The target is a hemerythrin-like domain-containing protein from Rhodospirillales: MEWDAAYAIGQSAVDGDHQRLFQLFNQFNAAIAAGETRESANRFLRELADYSAYHFRREEGLMHAIGYPDYAKHKKMHDTFADFVRRQSDSEERDLEEVQFLQSYVEMWLCGHILVMDKWFGEWLDGRAGKSGAAEPIS

The starting binder is a nanobody: EVQLVESGGGLVQPGGSLRLSCVGSGRSFSLPVMGWYRQAPGQEPEFLARIIAVDIEDYADSVKGRFTISRDLAKSTVYLQMDYLKPEDTAVYYCNAITYYGEGDAWGQGTQVTVSS

Predicted starting complex, target first:
Amino acid sequence: MEWDAAYAIGQSAVDGDHQRLFQLFNQFNAAIAAGETRESANRFLRELADYSAYHFRREEGLMHAIGYPDYAKHKKMHDTFADFVRRQSDSEERDLEEVQFLQSYVEMWLCGHILVMDKWFGEWLDGRAGKSGAAEPIS
Amino acid sequence: EVQLVESGGGLVQPGGSLRLSCVGSGRSFSLPVMGWYRQAPGQEPEFLARIIAVDIEDYADSVKGRFTISRDLAKSTVYLQMDYLKPEDTAVYYCNAITYYGEGDAWGQGTQVTVSS
């Protein structure tokens, strides 16, 4: 996944987090392509768990503090991903098919998170209302 | 390359139900956003529903409460359950996906839904 300026939401700390997440994922994919399947997956899951938790706390804290209408829906997306990473981290052995599933799941999630959910957050911050999802109650 | 194939369309009476399926090939189970649009003759495509990542559902107001989107990652399939169908729901229904990295959208060929007595 190559970073593109079009993926930025205009919040430098959040955009930096997203770039780091792309970097972690790309390092993992490169290691798999080089044949480092098991150790690469374990390292990736550790780094992903730590950095995604850090990133989610930043985003959720900001969204909650400013009353972002879609906070609950966004947090659900974060929580589902965190649970997935935790369950994957409990596995001690993976075959190639399981590693490929991990790659595909993370790619799907990163793109959905950045291209849709976080982009609409950025538009809302700029004074544009995202309309397709309608605000979910925060409470 | 992602290819999407819709099925499940047909003729149904008002008040009836249909379930549309969209089967993807290639990397389709990993697509970040999948959804459904419809287009009646002479109209612009209308957004109906989308599923973002695993389980974030988003619906147009016109179908909220009647239509339900879901996906089965293992089968590379997205579904649209349509209940309480009305003649106004008559259209060609298209499966849509956002592909990776700004490569644009993938679209299926469409499946006709006709609601008529």

The site is largely helical. The binder's CDR2 loop lies against a hydrophobic stretch that includes target Tyr105, Trp109, Val116 and Met117, while CDR1 and CDR3 approach target Glu107 and Cys111. Numbering is sequential along each chain. All structures and binding effects here are computed, and none was measured. Each step makes substitutions in the parent, the best binder so far.

Grafting Arg27→Lys, Arg50→Glu and Tyr101→Ser onto the starting design is predicted to loosen its grip. Arg27 in CDR1 had a salt bridge and Tyr101 in CDR3 a hydrogen bond to target Glu107, while Arg50 in CDR2 rested on target Trp120. None of the replacements keeps a steady contact. Even lysine, which preserves the charge, does not reproduce arginine's bridge.

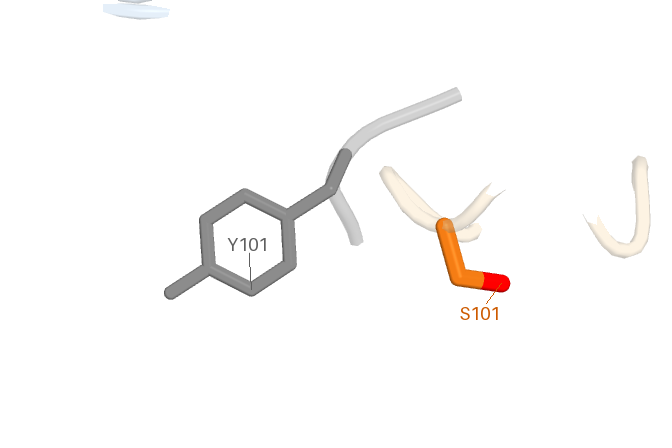
Tyr101→Ser, with the old binder laid onto the new pose and no target residue near enough to draw; close-ups show old side chains gray, new ones orange and target residues blue. Throughout, dashed lines are the polar contacts of just the one model drawn; some don't hold up in repeat predictions, and the text doesn't count them.

For the Val33→Ile, Glu57→Asp and Tyr100→Ser variant, predicted binding persists about unchanged, and the parent is kept. Ile33 in CDR1 settles against target Val116, which valine only grazed, and Asp57 retains a backbone hydrogen bond to target Lys73. Ser100 gives up the ring's contacts with target Glu107 and Cys111, and the binder's Arg27 loses its bridge. Gains and losses may offset each other.

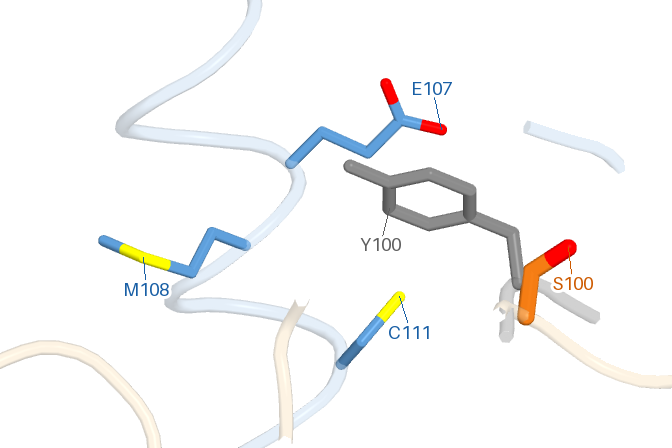
Tyr100→Ser beside target Glu107, Met108 and Cys111.

Arg27→Ser, Ser30→Asn and Asp55→Glu likely mean worse binding in the model. Ser27 cannot replace the salt bridge, Asn30 only brushes target Ser104 and Met108, and the neighboring Phe29 loses its packing. In CDR2, the longer Glu55 forfeits aspartate's hydrogen bond to target Thr80, suggesting that reach matters as well as charge.

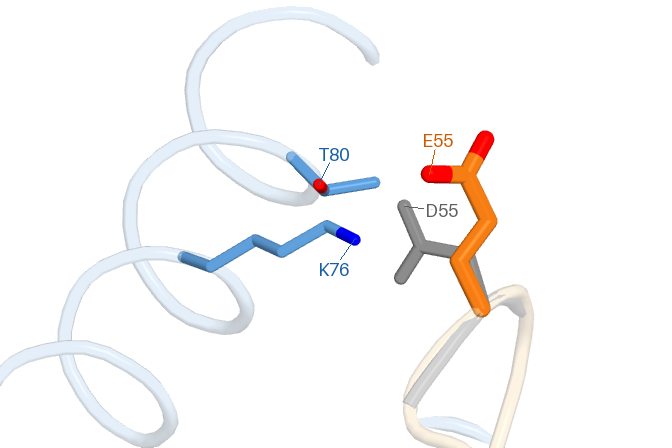
Asp55→Glu near target Lys76 and Thr80.

Ile52→Leu with Tyr101→Val renders the modelled binder less sticky. Leu52 keeps target Val116 and Met117 but trades Gly112 and Trp120 for Met77. Val101 exchanges the hydrogen bond to target Glu107 for contacts around Tyr7 and Leu115. The pose shifts, and CDR2 loses its hold on target Lys76 and Thr80, which the new contacts apparently do not repay.

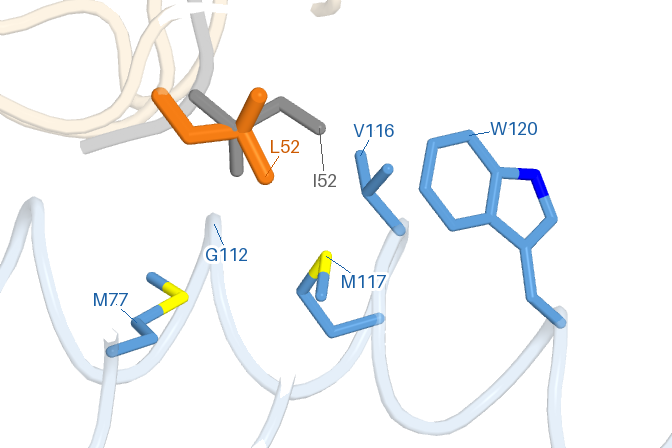
Ile52→Leu among target Met77, Gly112, Val116, Met117 and Trp120.

Arg50→Thr, Val54→Phe and Tyr59→Ser, compared with the parent, are predicted to reduce affinity sharply. Arg50 had lain against target Trp120 and Val54 against target Tyr105, while Tyr59 had no steady partner. The variant cannot be placed reliably, so contacts do not reveal which CDR2 substitution is responsible.

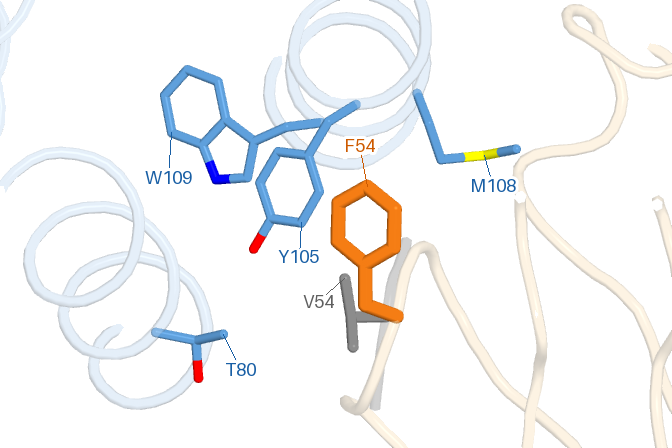
Val54→Phe near target Thr80, Tyr105, Met108 and Trp109.

Introduced into the parent, Leu31→Gly, Ala53→Tyr and Tyr59→Gly produce a large predicted loss in binding. No dependable pose emerges. Ala53 had sat against target Trp109, where a tyrosine may not fit. Leu31 and Tyr59 contributed little direct contact, but glycines there could make the loops more flexible.

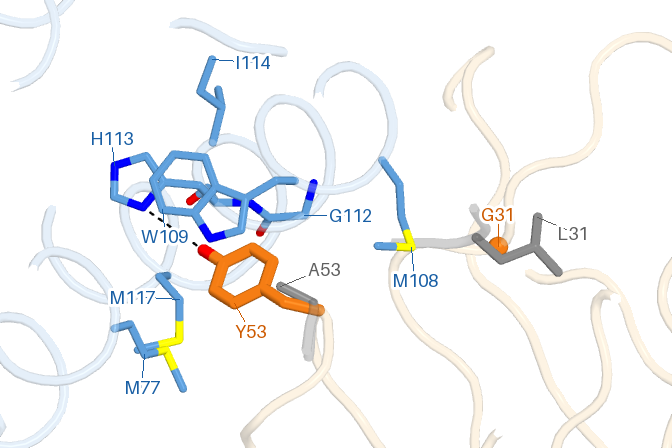
Ala53→Tyr and Leu31→Gly with target Met108, Trp109, Gly112 and their neighbors.

Grafting Val33→Phe and Tyr100→Glu onto the parent greatly loosens its predicted grip, leaving the pose uncertain. Phenylalanine may be too bulky beside target Val116, where isoleucine was accommodated. Glutamate replaces a ring that lay against target Glu107 and Cys111, and could bring like charges together.

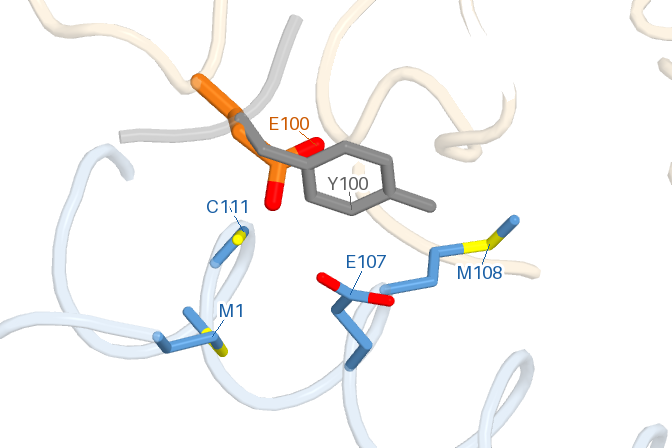
Tyr100→Glu near target Glu107, Met108 and Cys111.

For the Ser30→Arg, Ile98→Lys and Tyr100→Phe variant, the computed strength of binding grows, and it becomes the parent. The pose shifts. Arg30 takes over the salt bridge to target Glu107 from Arg27 and also lies along target Met108. In CDR3, Lys98 reaches target Leu115 and Val116, presumably through the hydrocarbon part of its chain, where isoleucine had no steady contact. Phe100 keeps the old ring's partners and adds target Met108 and a backbone hydrogen bond to target Tyr7. The binder's Phe29 loses its contacts, but its Val33, Arg50 and Ala53 gain new ones. The credit cannot be divided among the substitutions.

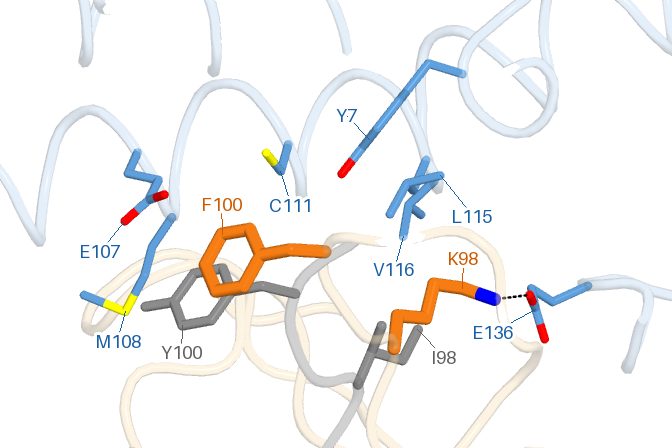
Tyr100→Phe and Ile98→Lys with target Tyr7, Glu107, Met108, Cys111, Leu115 and Val116.

Val54→Pro, Lys98→Ser and Phe100→Trp likely mean much worse binding, with no trustworthy pose in the model. Serine lacks lysine's reach toward target Leu115 and Val116, tryptophan may overfill the space by target Cys111, and proline could distort CDR2 at target Tyr105. Any of these might account for the loss.

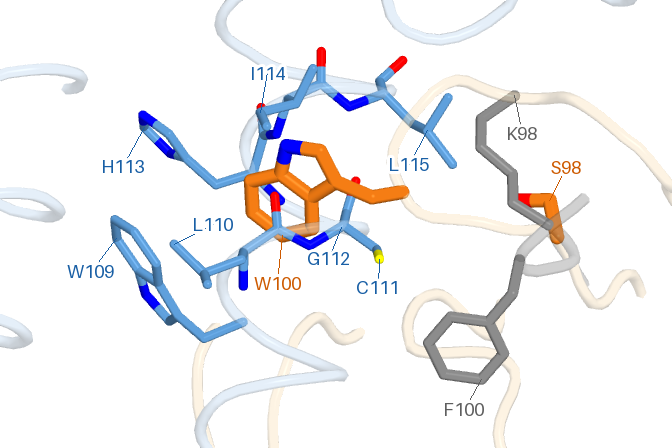
Phe100→Trp and Lys98→Ser near target Cys111 and Leu115, with the variant laid onto the parent's pose.

Pro32→Ile, Ala53→Leu and Phe100→Arg render the binder far less sticky in the prediction, and its placement is unresolved. All three original residues touched target Met108, with Pro32 and Phe100 also meeting Cys111. Enlarging two compact residues and exchanging a ring for a charge plausibly spoils this close fit.

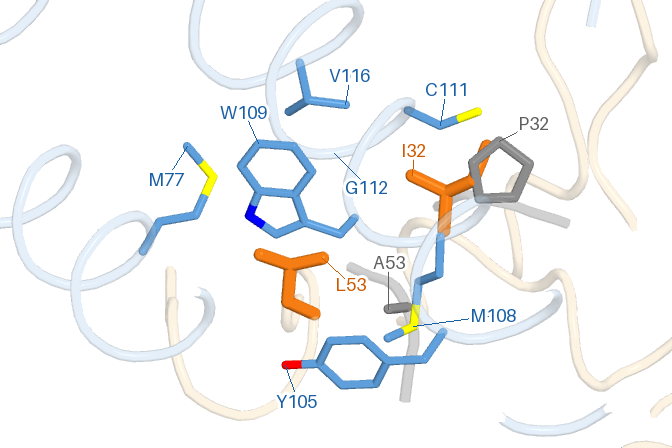
Ala53→Leu and Pro32→Ile around target Tyr105, Met108, Trp109 and Cys111.

Arg50→Ile, Ile52→His and Tyr101→Ser, compared with the parent, are predicted to reduce affinity severely. Again no reliable complex forms. Tyr101 only skimmed target Tyr7, whereas Arg50 and Ile52 both covered target Val116. A polar histidine may suit that nonpolar surface poorly, and isoleucine lacks arginine's length.

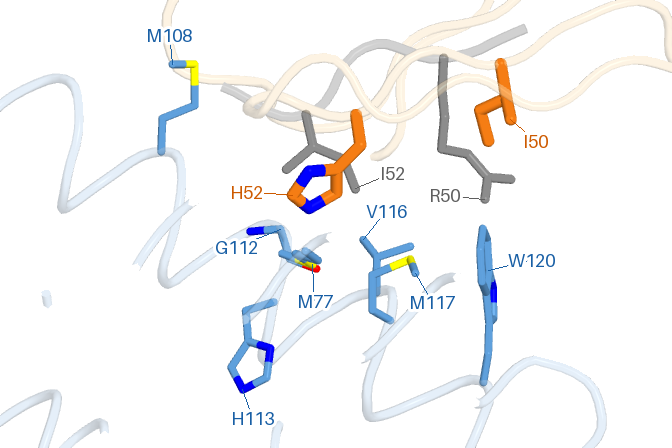
Ile52→His and Arg50→Ile near target Gly112, His113, Val116 and Trp120.

Introduced into the parent, Pro32→Tyr and Ala53→Ile produce a predicted loss in binding. Tyr32 adds target Val116 to proline's contacts, and Ile53 gains target Met77 and Gly112 while leaving Tyr105. The pose shifts, forming some contacts elsewhere but detaching the binder's Val33, Arg50 and Val54 from their partners. The larger side chains seem to touch more at their neighbors' expense.

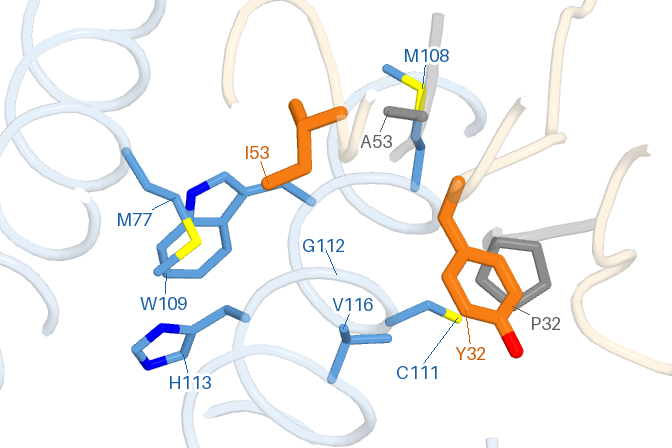
Ala53→Ile and Pro32→Tyr among target Met77, Met108, Trp109, Cys111 and Val116.

Grafting Lys98→Glu and Phe100→Asp onto the parent loosens its modelled grip. Neither acid finds a steady partner, so CDR3 loses its packing from target Glu107 to Val116 and its hydrogen bond to target Tyr7, and the pose moves. Carboxylates are probably a poor match for a nonpolar patch bordered by a glutamate.

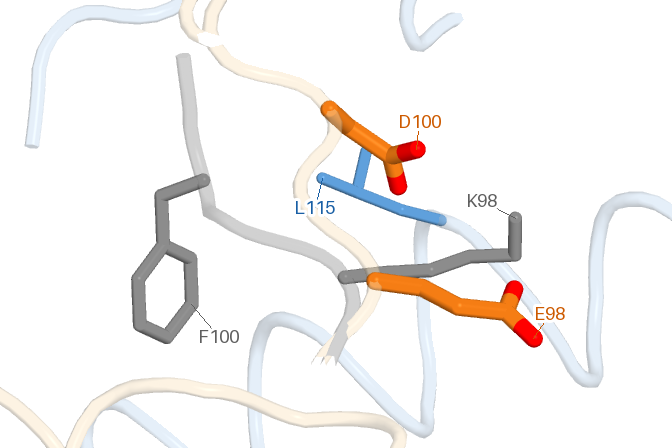
Phe100→Asp and Lys98→Glu near target Leu115, with the old binder laid onto the new pose.

For the Val54→Tyr, Ile56→Thr and Tyr101→Arg variant, predicted binding strengthens, and all three are carried forward. Where valine met only target Tyr105, Tyr54 also covers Phe101 and Met108 and forms a hydrogen bond to Ser104. Thr56 keeps isoleucine's contact with target Met77 and replaces packing against Trp109 with a hydrogen bond to it. Arg101 only grazes the region around target Asp4. The two hydroxyls may be useful, although the earlier Phe54 variant differed in too many other ways to prove it.

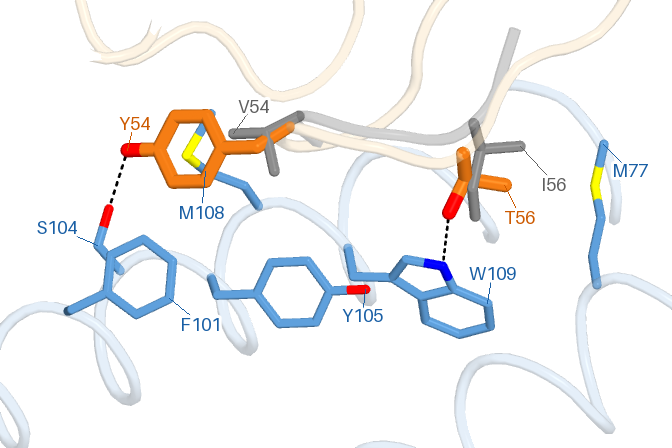
Val54→Tyr and Ile56→Thr with target Met77, Phe101, Ser104, Tyr105, Met108 and Trp109.

Pro32→Trp, Asp55→Asn and Thr56→Ile likely mean far worse binding, and the model settles on no convincing pose. Ile56 cannot make the hydrogen bond to target Trp109, and Asn55 alters a residue that hydrogen-bonded to target Tyr105. Earlier parents tolerated Ile56, however, so a bulky Trp32 against target Met108 and Cys111 is at least as plausible a cause.

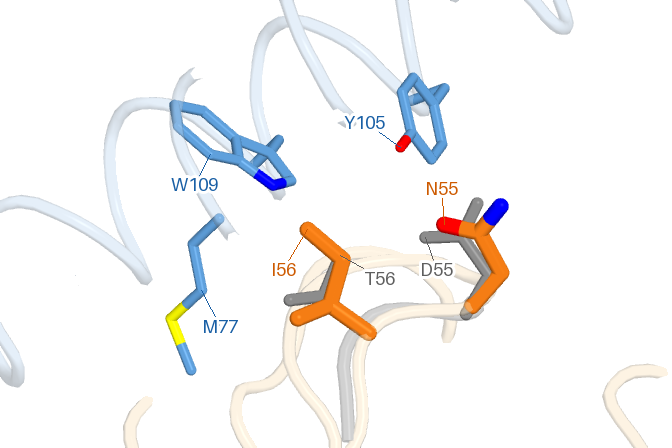
Thr56→Ile and Asp55→Asn beside target Met77, Tyr105 and Trp109, with the variant laid onto the parent's pose.

Leu31→Ser with Glu103→Arg renders the binder stickier in the prediction, and both are kept. Ser31 brushes target Met108 just as leucine did. In CDR3, Glu103 had no steady partner, whereas Arg103 forms a salt bridge with target Asp4. The binder's Ile52 regains target Val116 and its framework Leu73 meets target Met108, while its Lys98 leaves target Leu115. The charge reversal is the likelier source of the gain, though it was not tried alone.

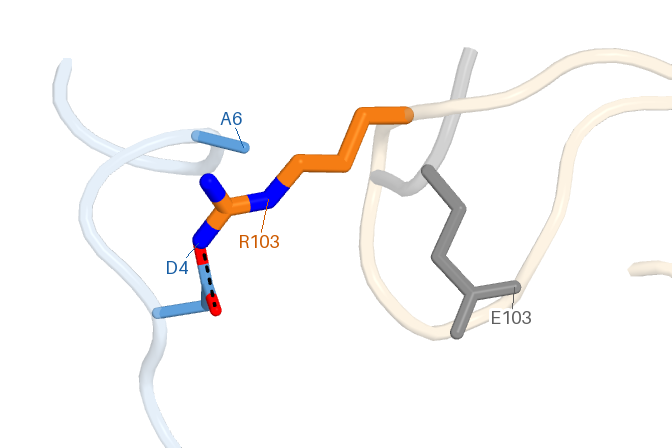
Glu103→Arg near target Asp4 and Ala6.

This design is the best overall, with a confidently modelled interface and far better predicted binding than the start. It carries Arg30, Ser31, Tyr54, Thr56, Lys98, Phe100, Arg101 and Arg103: EVQLVESGGGLVQPGGSLRLSCVGSGRSFRSPVMGWYRQAPGQEPEFLARIIAYDTEDYADSVKGRFTISRDLAKSTVYLQMDYLKPEDTAVYYCNAKTFRGRGDAWGQGTQVTVSS

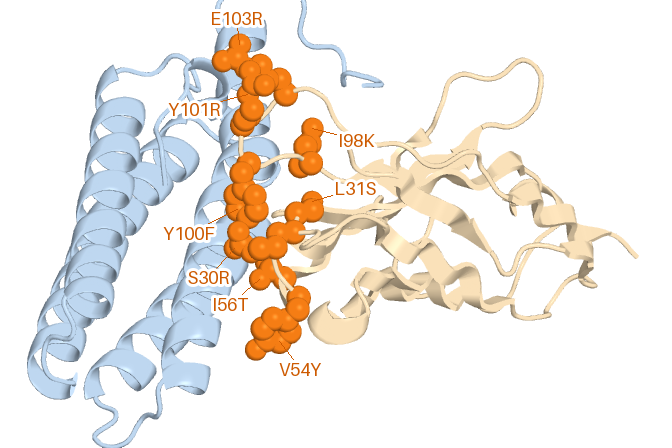
The final complex, with the target pale blue, the binder pale orange and side chains that differ from the start as orange spheres.

The predictions favor a binder that fits closely over the target's nonpolar surface from Tyr105 to Val116. Compact Pro32 and Ala53 and branched Val33 and Ile52 cover its center. Rings serve on either side, Tyr54 against target Phe101 and Tyr105, and Phe100 against target Met108 and Cys111. Short polar Asp55 and Thr56 supply hydrogen bonds to target Tyr105 and Trp109.

Around that core, the predictions favor complementary charges: the binder's Arg30, Arg50 and Arg103 pair with target Glu107, Glu136 and Asp4, respectively, and its Asp58 with target Lys73. The long chain of its Lys98 lies on target Val116. They disfavor added bulk at binder positions 32 and 53, acids at 98 and 100, and replacement of Arg50, Ile52 or Asp55. Because every substitution came with others, these preferences are inferences from combinations.